The target was a DNA-binding MarR family transcriptional regulator from Desulfovibrio.

Target sequence: MPFPCILLQIRKTDRQLSQMYGRYLAKSGMRSTQYGLLRAIAAMPEPFITDIGRALSMDQTTVTRNVEKLEKAGLVETGPNPNDTRKKMVRLSAYGKACLDAAEPHRAEAQQRILDGLGEEEAQQLLRLLAKVSDLAQQ

Starting minibinder sequence: MSEREIVEELAEIYLKLRKKLERIEKSGKYSEEEKKRYREKLKKFQEFYSGVVKKVLKKAFGDDDEEDEQ

Structure prediction before any mutation:
């Protein structure tokens, strides 16, 4: 019997986990994509649109459109780039950070359910194996 | 008070209520009935808060951007 396809198994698991985490995040009123954008912006010290796209593997047109919508909602702000006044840096507003912080416990709850089912040792082992596979894929 | 300022205050209140419940759950000073009352209060506020956030984001993102994330 041939060895099962690792890529397809990962894609299936990714979809199932994304759906699960999305159900938990919905308790904060956010969709998973909206949460992911806010989290990526928060992780960097005033990123450009290109930085956000790179972090999330999203094209620049999609990132620009979504950032504009988040700005209209008041969750993010753009500011002048001191090195190039035509480029704008993106940051969370105080309200955007408050919304992100209010959503984080729900993401953590989803994670805790996985940890409870696997046990901490197996969860750590899973993460190490995924990192090893990622390194092999980058060679 | 703008809609943005209202949502920001609601998010801060929600975080404070969650932290208060965590302390109540760990404390030996509260009965299970009292803990249940706080859990129910937090759940009602969570439902209200999440509805407000969802409405704000729906206005900004529209129905077309609410397509499945799959």
């Amino acid at each position: 019997m041939p060895f099962p396809c690792i890529l397809l198994q990962i894609r299936k698991t990714d979809r199932q986990l994304s759906q699960m985490y999305g159900r938990y995040l919905a308790k904060s009123g956010m969709r998973s994509t909206q949460y992911g954008l806010l989290r990526a912006i928060a992780a960097m010290p005033e990123p450009f649109i290109t930085d956000i796209g790179r972090a999330l593997s999203m094209d620049q047109t999609t990132v620009t459109r979504n950032v504009e919508k988040l700005e209209k909602a008041g969750l993010v702000e753009t500011g002048p780039n001191p090195n190039d006044t035509r480029k704008k840096m993106v940051r969370l507003s105080a309200y955007g950070k408050a919304c992100l912080d209010a959503a984080e416990p729900h993401r953590a709850e989803a994670q805790q359910r996985i940890l409870d089912g696997l046990g901490e040792e197996e969860a750590q082992q899973l993460l190490r194996l995924l990192a090893k596979v990622s390194d092999l894929a980058q060679q | 008070m703008s809609e943005r300022e209202i949502v920001e205050e609601l998010a801060e209140i929600y975080l404070k209520l969650r932290k208060k419940l965590e302390r109540i759950e760990k404390s030996g000073k509260y009965s299970e009935e009292e803990k249940k009352r706080y859990r129910e209060k937090l759940k009602k506020f969570q439902e209200f808060y999440s509805g407000v956030v969802k409405k704000v984001l729906k206005k900004a993102f529209g129905d077309d951007d609410e397509e499945d994330e799959q």

All structures and effects on binding described here are a prediction model's presumably reasonable guesses, and none was measured.

The first mutant, E69D, left predicted binding unchanged from the starting design. In the binder's C-terminal tail, Glu69 had formed a salt bridge with target Arg31 and hydrogen bonds to the backbone of target Ser32 and Thr33. The shorter aspartate held no lasting contact, which suggested that these bonds contributed little.

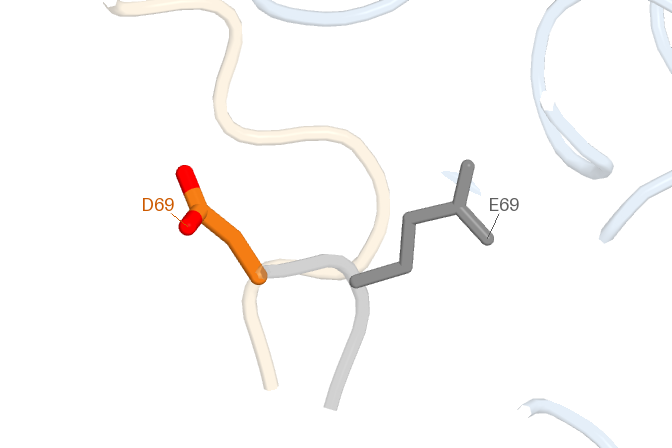
E69D, with the old binder laid onto the new pose, the old side chain gray and the new one orange; target residues, blue in the close-ups, were too distant to draw here. Only one of the repeated predictions is pictured each time, with dashes for its possible hydrogen bonds; only those that persist from model to model count as bonds in the text.

R4E, in the first helix, also made no real difference to predicted binding. Reversing the charge removed a salt bridge with target Glu77, but the glutamate still lay against target Tyr95. Binder Arg18 gained a salt bridge with target Glu109, possibly offsetting the loss.

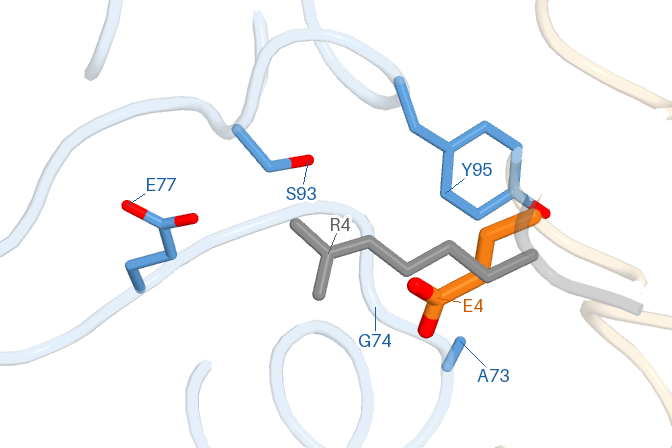
R4E beside target Glu77 and Tyr95.

With R4W, predicted binding stayed about the same. The tryptophan gave up the salt bridge to target Glu77, packed against target Ala73, Leu75 and Tyr95, and hydrogen-bonded to the Ala73 backbone. Binder Val7 lost touch with Tyr95, so the large ring may simply have traded some contacts for others.

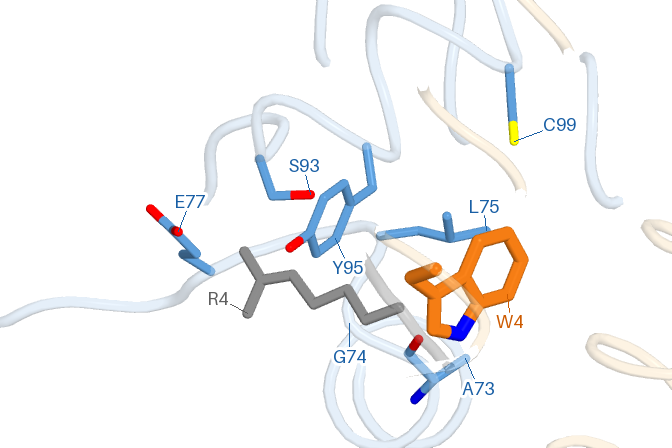
R4W among target Ala73, Leu75 and Tyr95.

The tail substitution D68E had no appreciable effect on predicted binding. Neither aspartate nor glutamate engaged the target steadily, so extending the same charge by one carbon apparently offered nothing.

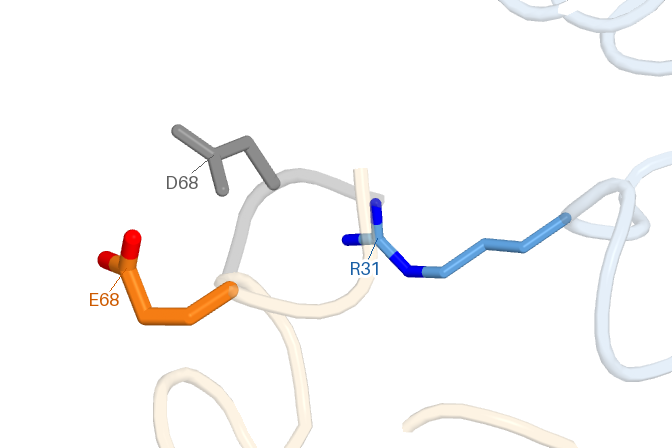
D68E with target Arg31.

S50A, in the second helix, improved predicted binding, and this mutant became the best design so far. Alanine rested on target Ser28 just as serine had. It favors helices more than serine does and has no hydroxyl to desolvate, either of which could explain the gain. Contacts also changed elsewhere: binder Tyr14, Arg18 and Gln46 each gained an interaction, while binder Arg4, Lys54 and Phe61 each lost one.

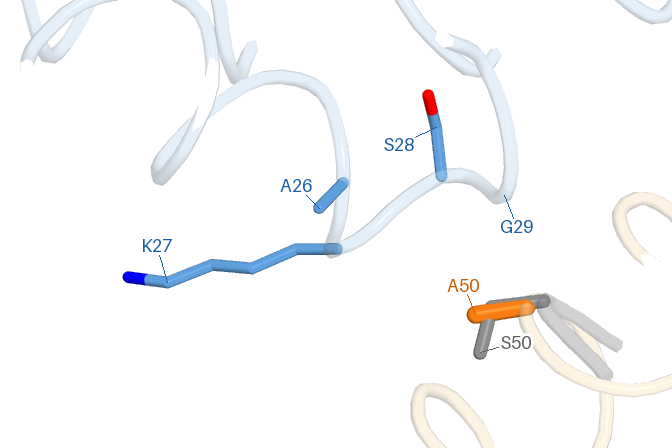
S50A beside target Lys27, Ser28 and Gly29.

Adding K54L to the S50A design greatly reduced predicted binding. Lys54, in the binder's second helix, had only grazed target Gly29, yet the leucine mutant could not be placed reliably on the target. So faint a contact did not explain so large a loss.

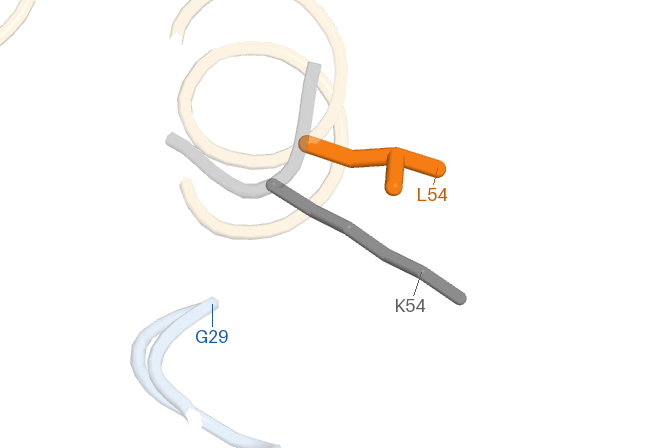
K54L laid onto the earlier design's pose, near target Gly29.

Predicted binding was unchanged by D68F. Where the tail aspartate had just brushed target Arg31, phenylalanine reached target Thr33, Met58 and Thr62. The cost of ordering a flexible tail may have cancelled the benefit of this packing.

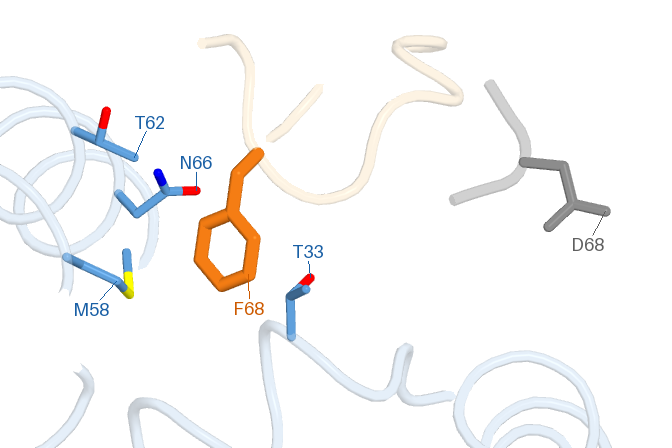
D68F with target Thr33, Met58 and Thr62, the old binder laid onto the new pose.

V53Q, in the second helix, matched the best design so far in predicted binding. Glutamine kept the valine's contact with target Gly29 and added a hydrogen bond to target Tyr95. An amide must give up bonds to water to make such an interaction, which may be why there was no net gain.

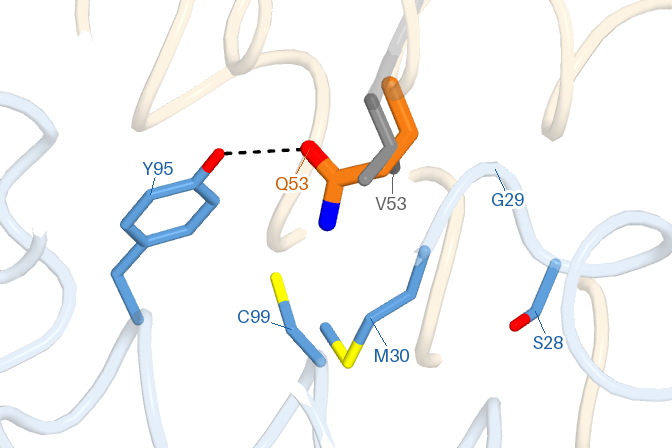
V53Q with target Gly29 and Tyr95.

Another tail mutant, E67M, left predicted binding where it was. The glutamate had scarcely reached target Arg31, whereas methionine lay against target Thr33, Leu37 and Asn66. Binder Asp65 and Glu66 also formed salt bridges with target Arg31 and Lys69, respectively. Again, extra tail contacts seemed to count for little.

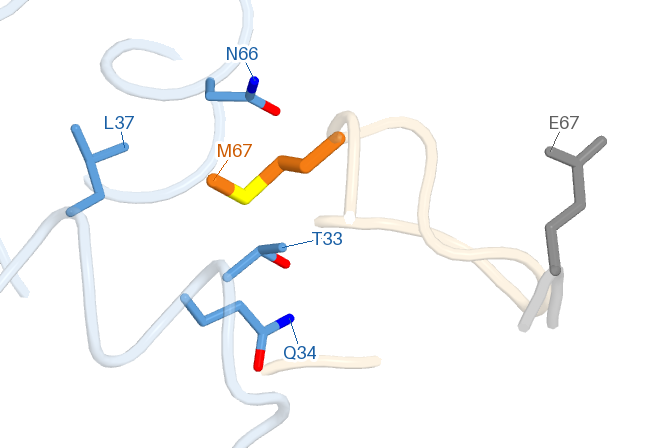
E67M with target Thr33, Leu37 and Asn66, the old binder laid onto the new pose.

A11N, in the first helix, greatly improved predicted binding and was carried forward with S50A. Alanine had touched only target Ala98. Asparagine kept that contact and reached target Asp101, packing against it and forming a hydrogen bond. An amide donor suits a carboxylate, and this pairing plausibly helped fix the helix in place.

The binder also shifted on the target. Its Arg4, Glu8 and Gln46 gained hydrogen bonds to the backbone of target Ala73, Tyr95 and Ala102, respectively, while its Tyr14 left target His106 and its Leu15 left Asp101. The benefit may therefore have come from the new pose as well as the local bond.

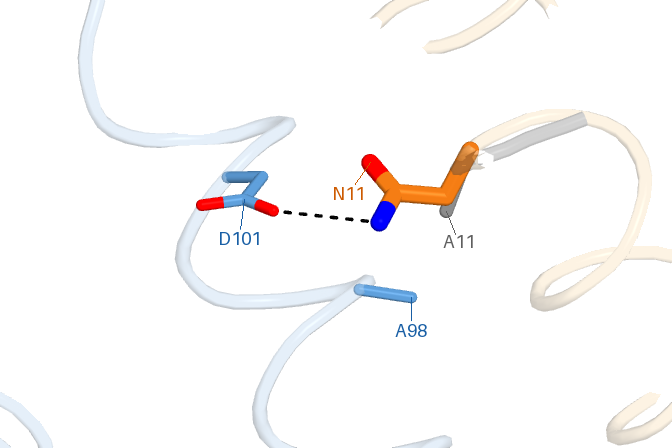
A11N with target Ala98 and Asp101, the old binder laid onto the new pose.

On the A11N/S50A background, R4Q was neutral for predicted binding. Glutamine reproduced both the arginine's hydrogen bond to the backbone of target Ala73 and its packing against target Tyr95, so a positive charge appeared unnecessary here.

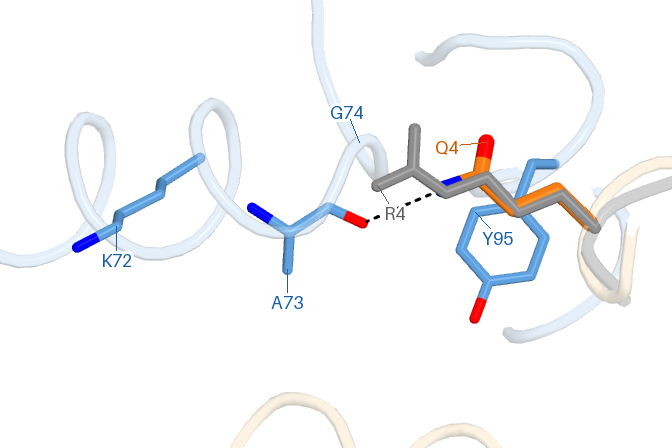
R4Q beside target Ala73 and Tyr95.

R4K likewise left predicted binding unchanged. Lysine stayed against target Tyr95 but lacked the hydrogen bond to target Ala73, suggesting that this bond was dispensable too. Contact with Tyr95 was the one feature shared by every residue tried at this position.

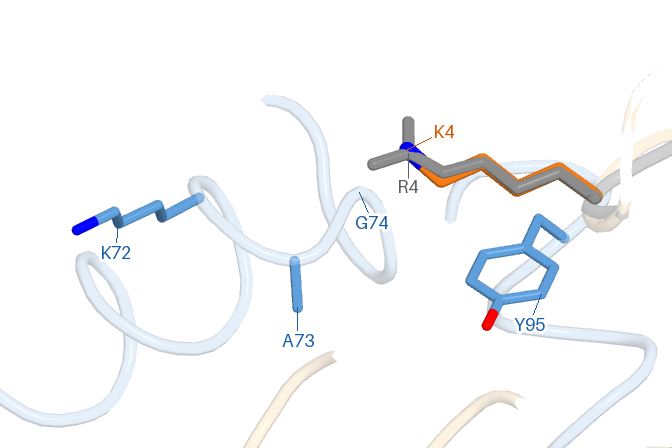
R4K beside target Ala73 and Tyr95.

Predicted binding was reduced by Q46G, in the second helix. The glutamine had packed against target Pro105 and hydrogen-bonded to target His106 and the backbone of target Ala102. Glycine maintained none of this, and the salt bridge from binder Asp68 to target Lys69 also disappeared. The missing side chain was a likely cause, though glycine may also have loosened the helix.

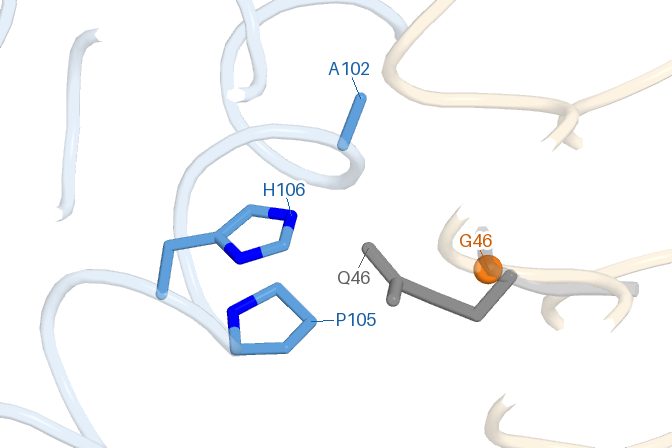
Q46G with target Ala102, Pro105 and His106.

D68L neither improved nor reduced predicted binding. It exchanged the tail's salt bridge to target Lys69 for packing against target Thr33, Gln34, Asn66, Lys69 and Leu70. As with phenylalanine earlier, a hydrophobic residue here found a surface to lie on without any evident benefit.

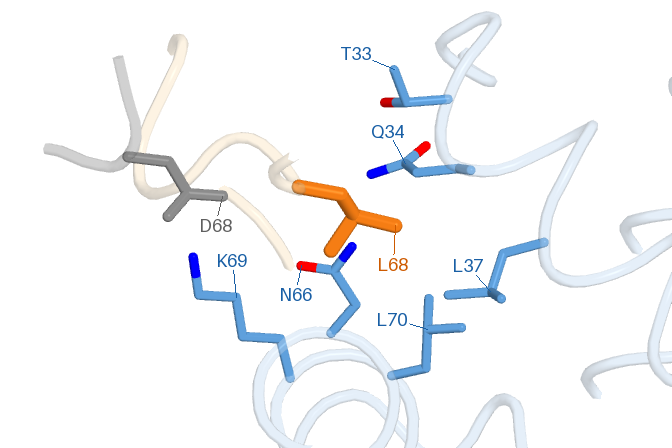
D68L among target Thr33, Gln34, Asn66, Lys69 and Leu70.

With Y49F, in the second helix, predicted binding improved, and the substitution joined the best design so far. Tyrosine had packed against target Ala102 and hydrogen-bonded to the backbone of target Ala98. Phenylalanine lost that bond and packed against both alanines. Their small, nonpolar side chains probably suited a plain ring better than one bearing a hydroxyl.

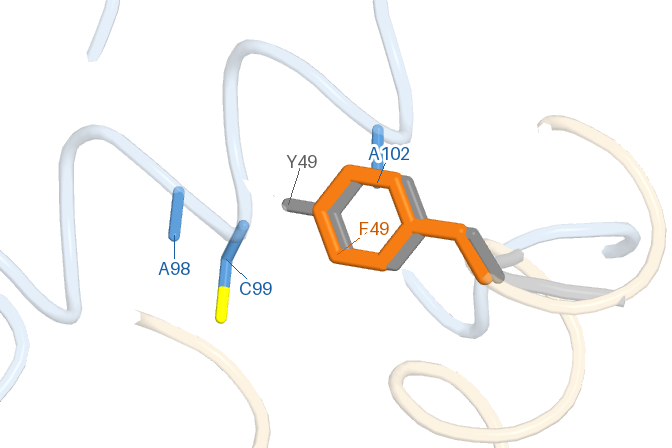
Y49F with target Ala98, Cys99 and Ala102.

V7I, in the first helix, gave about the same predicted binding as A11N/Y49F/S50A. Isoleucine met target Tyr95 as valine had, while binder Val56 lost its contact with that ring. The extra carbon seemed merely to redistribute the packing.

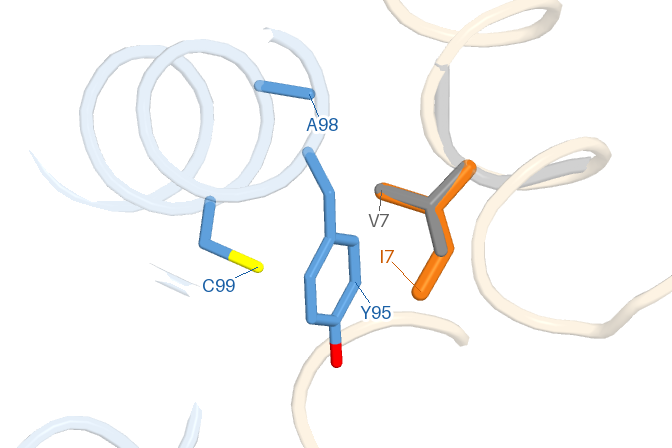
V7I with target Tyr95, Ala98 and Cys99.

N11I sharply reduced predicted binding. The first-helix asparagine had packed against target Ala98 and Asp101 and hydrogen-bonded to the latter, whereas the isoleucine mutant yielded no dependable pose. The missing bond was probably only part of the reason, since designs with alanine here had docked without it. A bulky, branched, nonpolar side chain may also have fitted poorly beside the carboxylate.

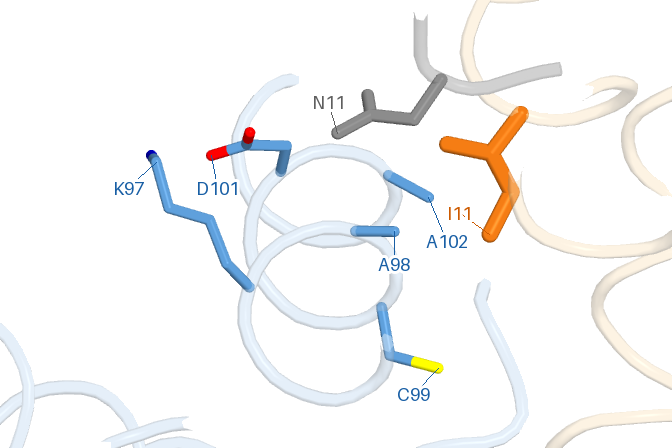
N11I laid onto the earlier design's pose, near target Ala98 and Asp101.

The best design overall was A11N/Y49F/S50A, with a confidently modelled interface and greatly improved predicted binding relative to the start.

Final sequence: MSEREIVEELNEIYLKLRKKLERIEKSGKYSEEEKKRYREKLKKFQEFFAGVVKKVLKKAFGDDDEEDEQ

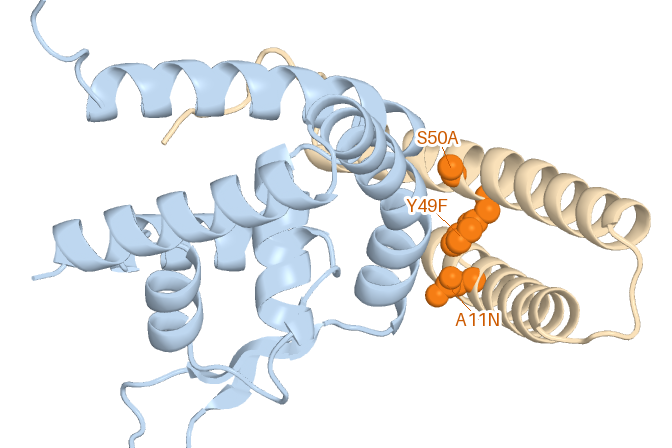
The final complex, with the target pale blue, the binder pale orange and the side chains of A11N/Y49F/S50A as orange spheres.

The predictions favored a binder whose two helices closely matched the target's helical surface from Tyr95 to His106. At binder position 11 they preferred asparagine, a compact hydrogen-bond donor for target Asp101. At position 46, glutamine supplied the length and polarity to reach target His106 and the Ala102 backbone. Position 49 did best with a nonpolar aromatic ring over target Ala98 and Ala102, and position 50 with a small alanine against target Ser28.

Around these, binder Val7 and Val56 covered target Tyr95, while binder Val53, Leu57 and Phe61 provided hydrophobic packing across a surface including target Met30, Leu75 and Cys99. Of these, only positions 7 and 53 were varied, and each tolerated its replacement.

The substitutions to avoid, according to the predictions, were isoleucine at binder position 11, glycine at 46 and leucine in place of Lys54. Binder position 4 and tail positions 67 to 69 accepted everything tried, but additional contacts there brought no improvement in predicted binding.